# Substitutions in an antibody Fv against a transposase

Target, a transposase (possibly a single domain of it): MSRTLSPVDPDWPCQVKAPGSHDWERTAARWLRDLLPARYAGYSTLNRHPVLLARHAQLQIQHEMRAVRAALQTSRCELPPLGVAETVIENTIRLYAVELEQLGRLARGVRLVGDALVTGGGTHRRR

Starting Fv, with the heavy chain (HC) and light chain (LC) each numbered sequentially: VH: QVQLVQSGAEVKKPGASVKVSCKASGYTFDDYSINWVRQAPGQGLEWMGWIIPDVDFTNYAQKVQGRVTMTADTSTSTAYMDLRSLRSDDTAVYYCARKGASSRSSALVVWGQGTTVTVSS VL: DIVMTQTPLSLSVTPGQPASISCKSSQSYVLGPDNVSPYWYLQKPGQPPQLLIYKISNRASGVPDRFSGSGSGTDFTLKISRVEAEDVGIYYCMQSDGLIATFGQGTKVEIK

Modelled complex:
């Protein structure tokens, strides 16, 4: 049974069905679980409540972004004493910059999915 | 909602500089790189580089390395592309573009309307 | 330095007939399974480019199913099963290693 849906945000993750569509919350939970360490798959409380998966994933990504930002900003100072060649250092910095941008986009996707899980996938209140 | 709006057309003489702006709205500016792509009249698309506003980090195409500076102002959500020592073959439409959904795609999905830069004597 | 070579550079097609555009890269470069090239864009007259296909074969949102992408290694193809008037424009393939991007020369598609 189909519903009239609002246009999907261009930043909505392609792995998750459109919010409010059939079975979209199951695809959200699966996607969010895959962002977490594998051991979290056994924690039934988190798996039964996808909003908790979304909140935890958001926190984990935020801390990962802090680590990558620090790595990017300190590489030129900290890598030469470890014997890393300058061309390798510069390539590594560029990869950290790309990774940081990818994590930011992922965090936005998790936030959009988390917000939709709170509202039940609609663009307006049901109450 | 997500959109990139660029500054107006420019006419410049050889040797001058041009600074094109790209104002972003509808998303968190710091979270995405801004790419610059140009297109000379009757020619194909040429990638020029990107900037990541969060860390003010850039990567430039070899052809324009040394003549281009890309900057971002997070307080106004605006990216800039400054091209110096202009030559007649820098005449082109300059686009800014942002990557789209999915964290593991390099696709440029959101494009500005383009800024025509004409370099003539 | 990756070079993307498109053939043909120009294509004149009778409406309703198929079209095929080839894109060859000078070398295969893949950063990981989720950063796979190429991407295909259509630039209609007077407009910025628009994404048609991402990661070799996936249609972007809103792209009709008459467009399909395929290929592997260094050889890739965009096919249009039945060309319509709205398909007129210049088609570009693009490859990226996550750090740089390289476009093909473009293939102009016209209705004859």
């Amino acid at each position: 049974m189909s519903r009239t849906l609002s246009p999907v945000d261009p930043d909505w993750p392609c792995q998750v069905k459109a919010p409010g569509s059939h079975d979209w919350e199951r695809t959200a939970a699966r996607w969010l679980r895959d962002l977490l360490p594998a051991r979290y798959a056994g924690y039934s409380t988190l798996n039964r409540h996808p909003v908790l998966l979304a909140r935890h994933a958001q926190l984990q990504i935020q801390h990962e972004m802090r680590a990558v930002r620090a790595a990017l900003q300190t590489s030129r100072c900290e890598l030469p004493p470890l014997g890393v060649a300058e061309t390798v250092i510069e390539n590594t910095i560029r990869l950290y910059a790309v990774e940081l941008e990818q994590l930011g986009r992922l965090a936005r996707g998790v936030r959009l999915v988390g917000d939709a899980l709170v509202t039940g996938g609609g663009t307006h209140r049901r109450r | 909602q997500v959109q990139l709006v660029q500054s107006g057309a420019e006419v410049k003489k050889p040797g001058a500089s041009v600074k094109v702006s790209c104002k972003a709205s509808g998303y968190t500016f710091d979270d995405y790189s801004i790419n610059w792509v140009r297109q000379a009249p009757g020619q194909g698309l040429e990638w020029m580089g990107w900037i990541i506003p969060d860390v003010d980090f850039t990567n430039y195409a070899q052809k324009v390395q040394g003549r281009v500076t890309m900057t971002a102002d997070t307080s106004t959500s605006t990216a800039y592309m400054d091209l110096r020592s202009l030559r007649s073959d820098d005449t082109a439409v300059y686009y800014c573009a942002r990557k789209g959904a999915s964290s593991r795609s390099s696709a440029l999905v959101v494009w500005g309307q383009g800024t025509t830069v004409t370099v003539s004597s | 330095d990756i070079v993307m070579t498109q053939t043909p550079l120009s294509l004149s097609v009778t409406p309703g007939q198929p079209a095929s555009i080839s894109c060859k890269s000078s070398q295969s470069y893949v950063l990981g399974p989720d950063n796979v090239s190429p991407y295909w864009y259509l630039q209609k007259p007077g407009q910025p480019p628009q994404l048609l296909i991402y990661k070799i074969s996936n249609r972007a949102s809103g792209v009709p199913d008459r467009f399909s992408g395929s290929g592997s290694g260094t050889d890739f193809t965009l096919k249009i099963s039945r060309v319509e008037a709205e398909d007129v424009g210049i088609y570009y393939c693009m490859q990226s290693d996550g750090l740089i991007a390289t476009f093909g020369q473009g293939t102009k598609v016209e209705i004859k």

All structures and binding outcomes described here were predicted by computation, and none was measured.

## Design 1: HC S to Y at position 33 and I to F at position 52

Changing S to Y at HC position 33 and I to F at position 52 made predicted affinity far lower than that of the starting Fv. HC S33, in CDR-H1, had hydrogen-bonded to target E101 through both backbone and side chain, while HC I52, in CDR-H2, had rested against target A97 and E101. The variant could not be placed reliably on the target. The rings may have crowded the area around E101, but their effects could not be separated.

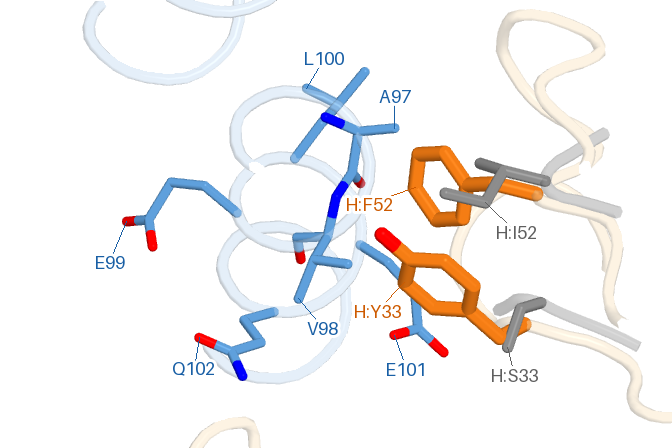
HC S to Y at position 33 and I to F at position 52 are overlaid on the earlier pose, with old side chains in gray, new ones in orange and target A97 through Q102 in blue. These views use one predicted model apiece and draw its polar contacts as dashes; the text goes by what most predictions agree on, which may be fewer bonds.

## Design 2: HC K to F at position 99

With K to F at HC position 99, predicted affinity was essentially unchanged, and the starting Fv remained the best design so far. HC K99, in CDR-H3, had formed a salt bridge with target E101 while lying against the positively charged target R105. Phenylalanine touched both residues without carrying a charge. Its packing, together with relief from repulsion, may have offset the lost attraction.

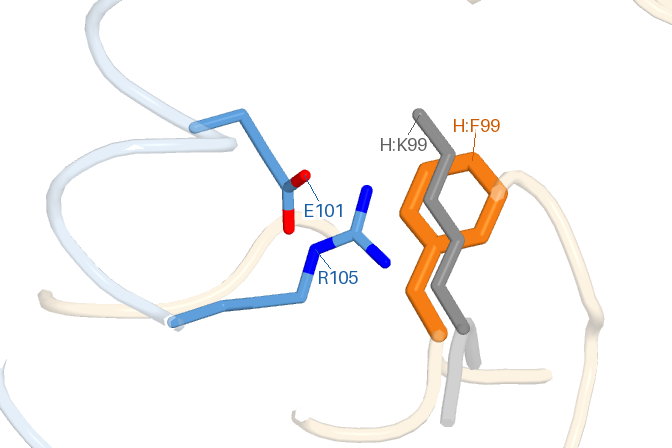
HC K to F at position 99 is shown with target E101 and R105.

## Design 3: HC Y to F at position 32 and K to I at position 99

The Fv combining Y to F at HC position 32 with K to I at position 99 was predicted to bind worse than the starting one. HC Y32 had hydrogen-bonded to target D11 and leaned on target R105 and R108. The substitutions removed its hydroxyl along with the charge of HC K99. No dependable structure of the complex emerged, and this design alone could not show which loss mattered.

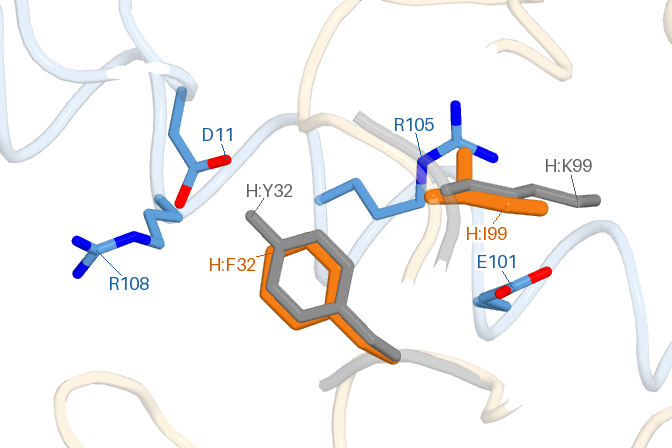
HC Y to F at position 32 and K to I at position 99 appear with target D11, E101, R105 and R108.

## Design 4: HC F to E at position 57

Predicted affinity was far higher after the substitution of F to E at HC position 57. The CDR-H2 phenylalanine had lain against target I93, R94 and A97. Glutamate still touched I93 and A97 and added a salt bridge with target R76, which suggested that a surface that looked suited to a ring had a usable positive charge at its edge.

The Fv also shifted, bringing HC I52 against target V98, HC V55 against target A97 and HC N59 against target R94, so the salt bridge may not have acted alone. This became the best design so far, and HC E57 was carried forward.

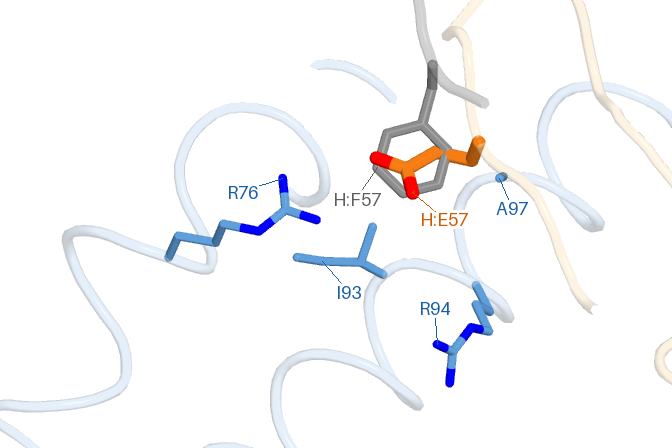
HC F to E at position 57 is drawn with target R76, I93, R94 and A97.

## Design 5: HC S to G at position 102

Changing S to G at HC position 102 left the Fv about as likely to bind, by the model, and serine was kept. Its backbone had hydrogen-bonded to target R105, whereas glycine only grazed the surface. HC K99 lost its salt bridge with target E101, but LC Y54 gained a hydrogen bond to the backbone of target C14. Such gains and losses plausibly cancelled out.

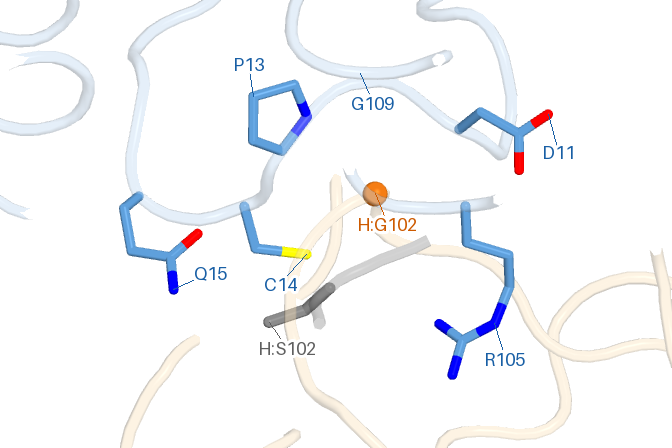
HC S to G at position 102 is shown with target D11, P13, C14, Q15, R105 and G109.

## Design 6: HC D to F at position 54

The substitution of D to F at HC position 54 was expected to reduce affinity relative to the best design so far. Aspartate had made a salt bridge with target R69, and phenylalanine instead settled against target L100 and E101. The added nonpolar contact apparently did not repay the loss of the charge pair.

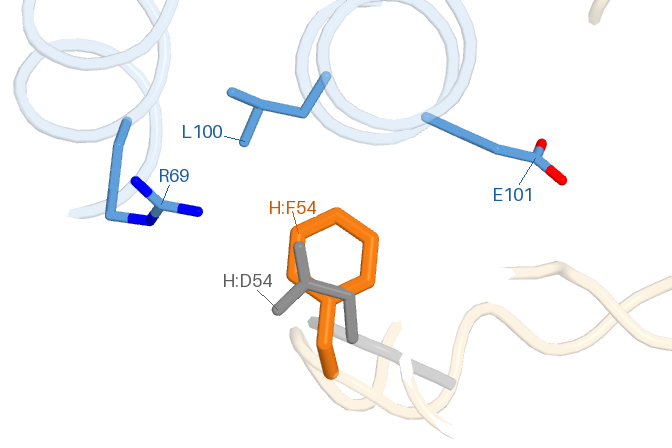
HC D to F at position 54 appears with target R69, L100 and E101.

## Design 7: HC W to L at position 50

With W to L at HC position 50, the Fv was predicted to bind worse. Tryptophan had reached target V98, but leucine made no consistent contact with the target. Both are hydrophobic, so the likely difference was size, with the broad indole spanning a gap that leucine could not.

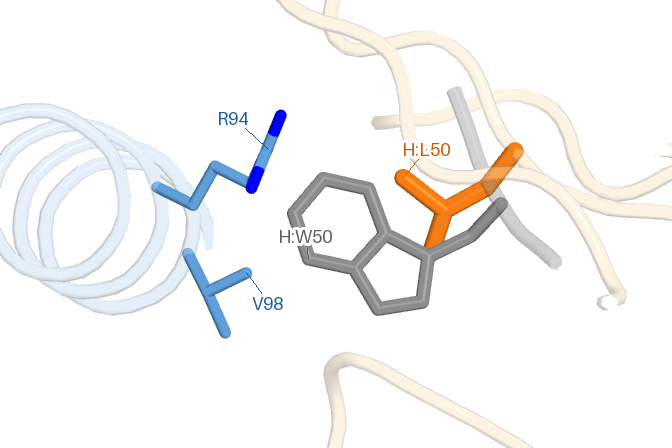
HC W to L at position 50 is drawn with target R94 and V98.

## Design 8: HC S to W at position 105

Changing S to W at HC position 105 lowered predicted affinity. Both residues hydrogen-bonded to target R105 through the backbone, and the larger side chain added no contact. The contacts therefore did not explain the decline.

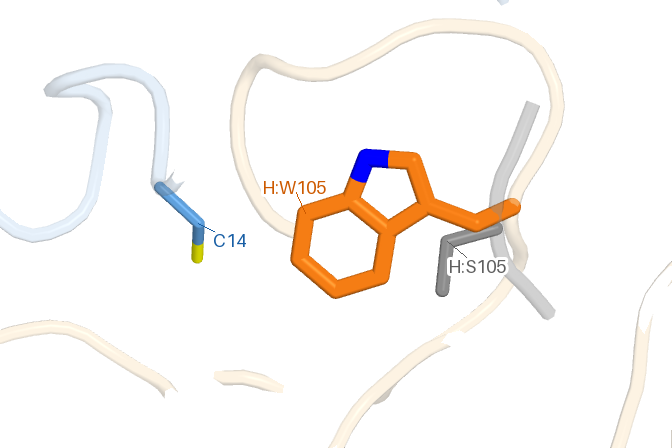
HC S to W at position 105 is shown with target C14.

## Design 9: HC I to L at position 52 and S to D at position 103

Together, I to L at HC position 52 and S to D at position 103 were expected to enhance affinity. HC I52 had touched target A97 and V98, and leucine touched A97 and E101. HC S103 had hydrogen-bonded to the backbone of target Q102 and rested on L106, both in a helix. Aspartate instead lay along the target loop from P13 to Q15, bonding to the backbone of C14 and Q15 and to the Q15 side chain.

A carboxylate readily accepts hydrogen bonds from the exposed amides of a loop, which may have helped, although neither substitution was tested alone. Both were carried forward in the new best design so far.

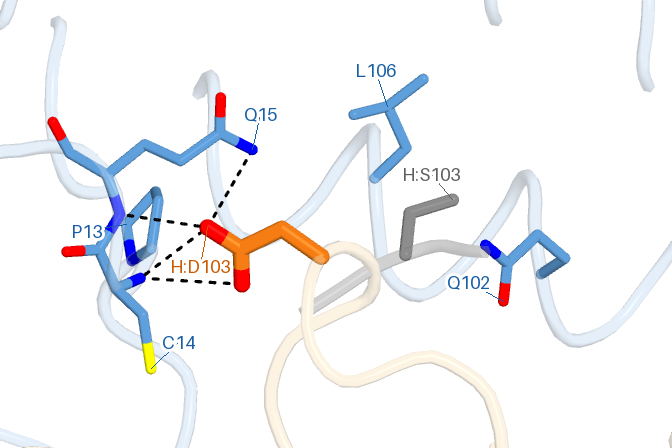
HC S to D at position 103 appears with target P13, C14, Q15, Q102 and L106.

## Design 10: HC G to S at position 100

The substitution of G to S at HC position 100 made the Fv less likely to bind, by the model. The backbone hydrogen bond to target R105 survived, but the Fv moved. HC V2 and A101 lost contacts with target P10, and HC Y32 lost its bond to target D11. Glycine fits tight spaces and unusual backbone angles, so even a small side chain may have disturbed the seating of CDR-H3.

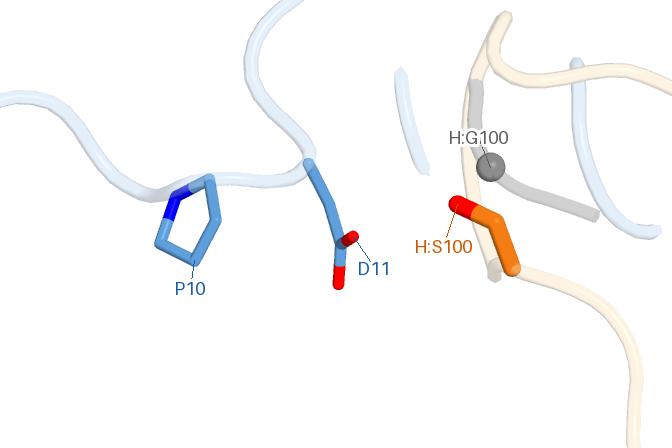
HC G to S at position 100 is drawn with target P10 and D11.

## Design 11: HC Y to F at position 32

With Y to F at HC position 32, the Fv was predicted to bind better. The ring stayed against target R105 and R108, while the contact with target D11, including the hydrogen bond, disappeared. Elsewhere, HC D31 met target G104 and HC L52 and D54 met target L100, although HC W50 lost touch with target V98.

Aromatic rings pack well against arginine, and removing the hydroxyl may have let the Fv settle more comfortably on the helix. This became the best design so far, and HC F32 was retained.

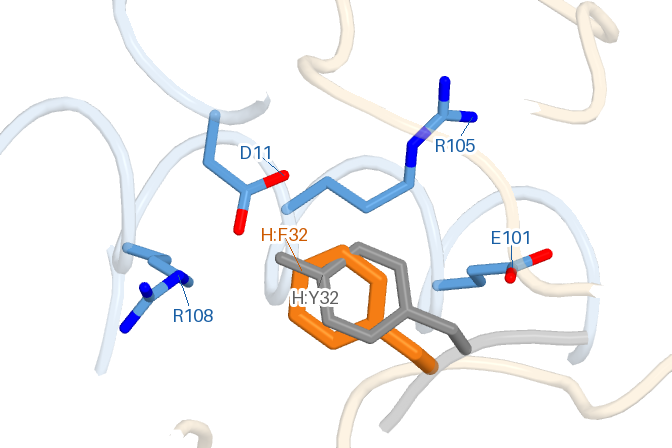
HC Y to F at position 32 is shown with target D11, E101, R105 and R108.

## Design 12: HC S to W at position 102

Changing S to W at HC position 102 was expected to reduce affinity. Serine had been resting against target R105, whereas tryptophan lay on target D11, P13 and C14. Its neighbors rearranged: HC R104 gained a salt bridge with target E99, but HC D103 let go of target C14 and HC A101 lost its backbone bond to target R105. The bulky residue seemed to have displaced more useful contacts than it supplied.

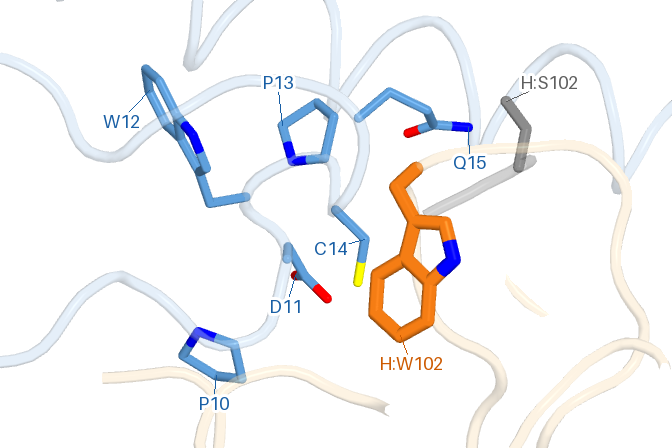
HC S to W at position 102 is shown with target P10 through Q15, with the earlier Fv overlaid on the new pose.

## Design 13: HC S to Q at position 102

After the substitution of S to Q at HC position 102, predicted affinity was lower than that of the best design so far. Glutamine hydrogen-bonded to the backbone of target W12 and C14, and its own backbone bonded to target R105. Yet HC D103 and A101 lost the same contacts as with tryptophan. Since glycine had been tolerated earlier, this position probably needed a small residue that left its neighbors in place.

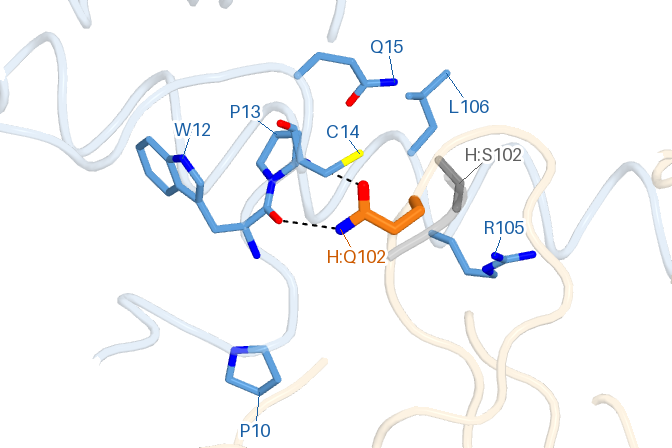
HC S to Q at position 102 appears with target P10, W12 through Q15, R105 and L106.

## Design 14: HC K to I at position 99

The Fv carrying K to I at HC position 99 was predicted to bind far worse. Isoleucine still touched target E101 and R105 but could not form the salt bridge with E101. Charge alone was an incomplete explanation, because phenylalanine had been tolerated in the starting Fv. A broad ring may have compensated where a short, branched side chain could not, or the salt bridge may have mattered more in the later pose. Together with design 11, this pointed to isoleucine as the likely liability in design 3.

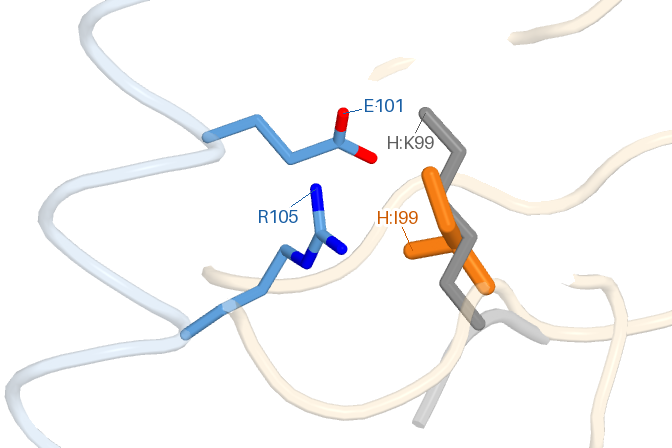
HC K to I at position 99 is drawn with target E101 and R105.

## Design 15: HC D to M at position 103

By the model, D to M at HC position 103 made binding less likely. Aspartate had touched target C14 and hydrogen-bonded to its backbone, while methionine lay against target Q102 and L106 on the helix. HC R104 also lost its bond to the backbone of target W12. Polar attachment to the loop appeared to be worth more here than nonpolar contact with the helix.

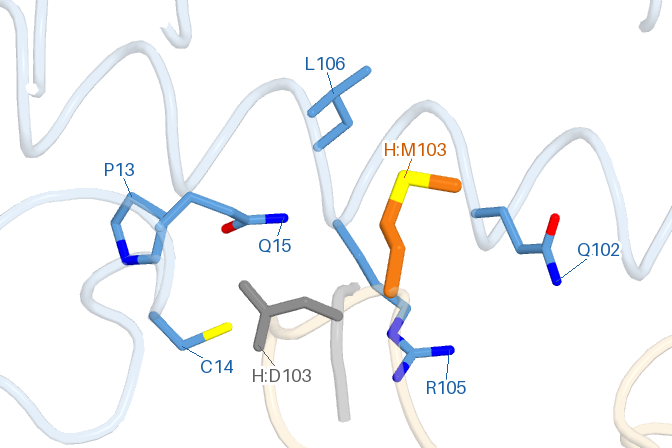
HC D to M at position 103 is shown with target P13, C14, Q15, Q102, R105 and L106.

## Design 16: HC L to F at position 52

Changing L to F at HC position 52 gave lower predicted affinity. Both side chains touched target A97, L100 and E101, so the direct contacts did not explain the result. Nearby, however, HC D31, D54 and V55 lost their packing against target G104, L100 and R69, respectively. The ring may have pushed its neighbors away, which would also fit design 1.

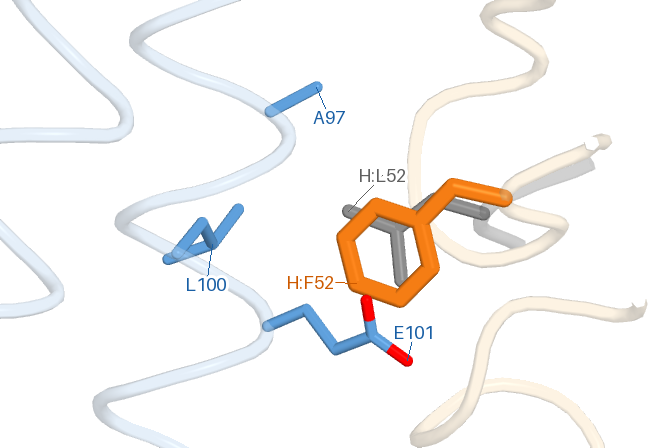
HC L to F at position 52 appears with target A97, L100 and E101.

## The final Fv and what the target favored

Design 11 ranked best overall and was predicted to bind far better than the starting Fv. Its substitutions were all in the HC: Y to F at position 32, I to L at position 52, F to E at position 57 and S to D at position 103.

Final Fv: VH: QVQLVQSGAEVKKPGASVKVSCKASGYTFDDFSINWVRQAPGQGLEWMGWILPDVDETNYAQKVQGRVTMTADTSTSTAYMDLRSLRSDDTAVYYCARKGASDRSSALVVWGQGTTVTVSS VL: DIVMTQTPLSLSVTPGQPASISCKSSQSYVLGPDNVSPYWYLQKPGQPPQLLIYKISNRASGVPDRFSGSGSGTDFTLKISRVEAEDVGIYYCMQSDGLIATFGQGTKVEIK

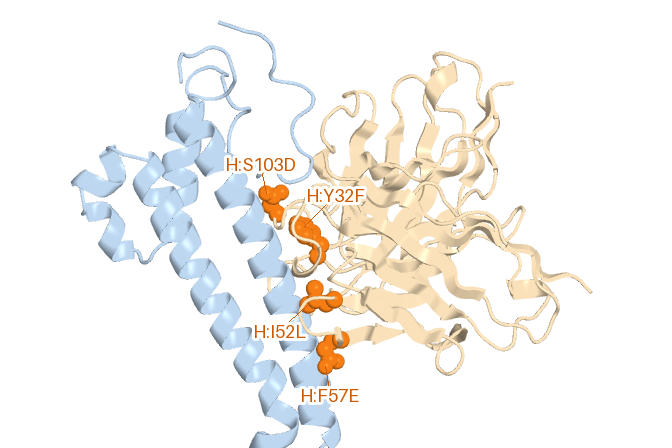
The whole final complex is shown with the target in pale blue, the Fv in pale orange and the side chains that differ from the start as orange spheres.

The HC carried nearly all of the modelled interface, with LC L99 adding contact at target R94 and L95. The predictions favored acidic residues at HC positions 54 and 57, facing target R69 and R76. Along the target helix from A97 to R108, they favored a large aromatic at HC position 50, a medium aliphatic at position 52 and a ring without a hydroxyl at position 32. Target E101 was held by the small, polar HC S33 and the positive HC K99.

In CDR-H3, HC R98 paired with target D11, and the backbone gathered around target R105. The predictions there favored glycine at HC position 100, small residues at positions 102 and 105, and aspartate at position 103 to reach the target backbone at C14. They argued against isoleucine at HC position 99, nonpolar replacements for HC D54 or D103, and extra bulk at HC positions 52, 102 and 105, even where the larger side chain made new contacts of its own.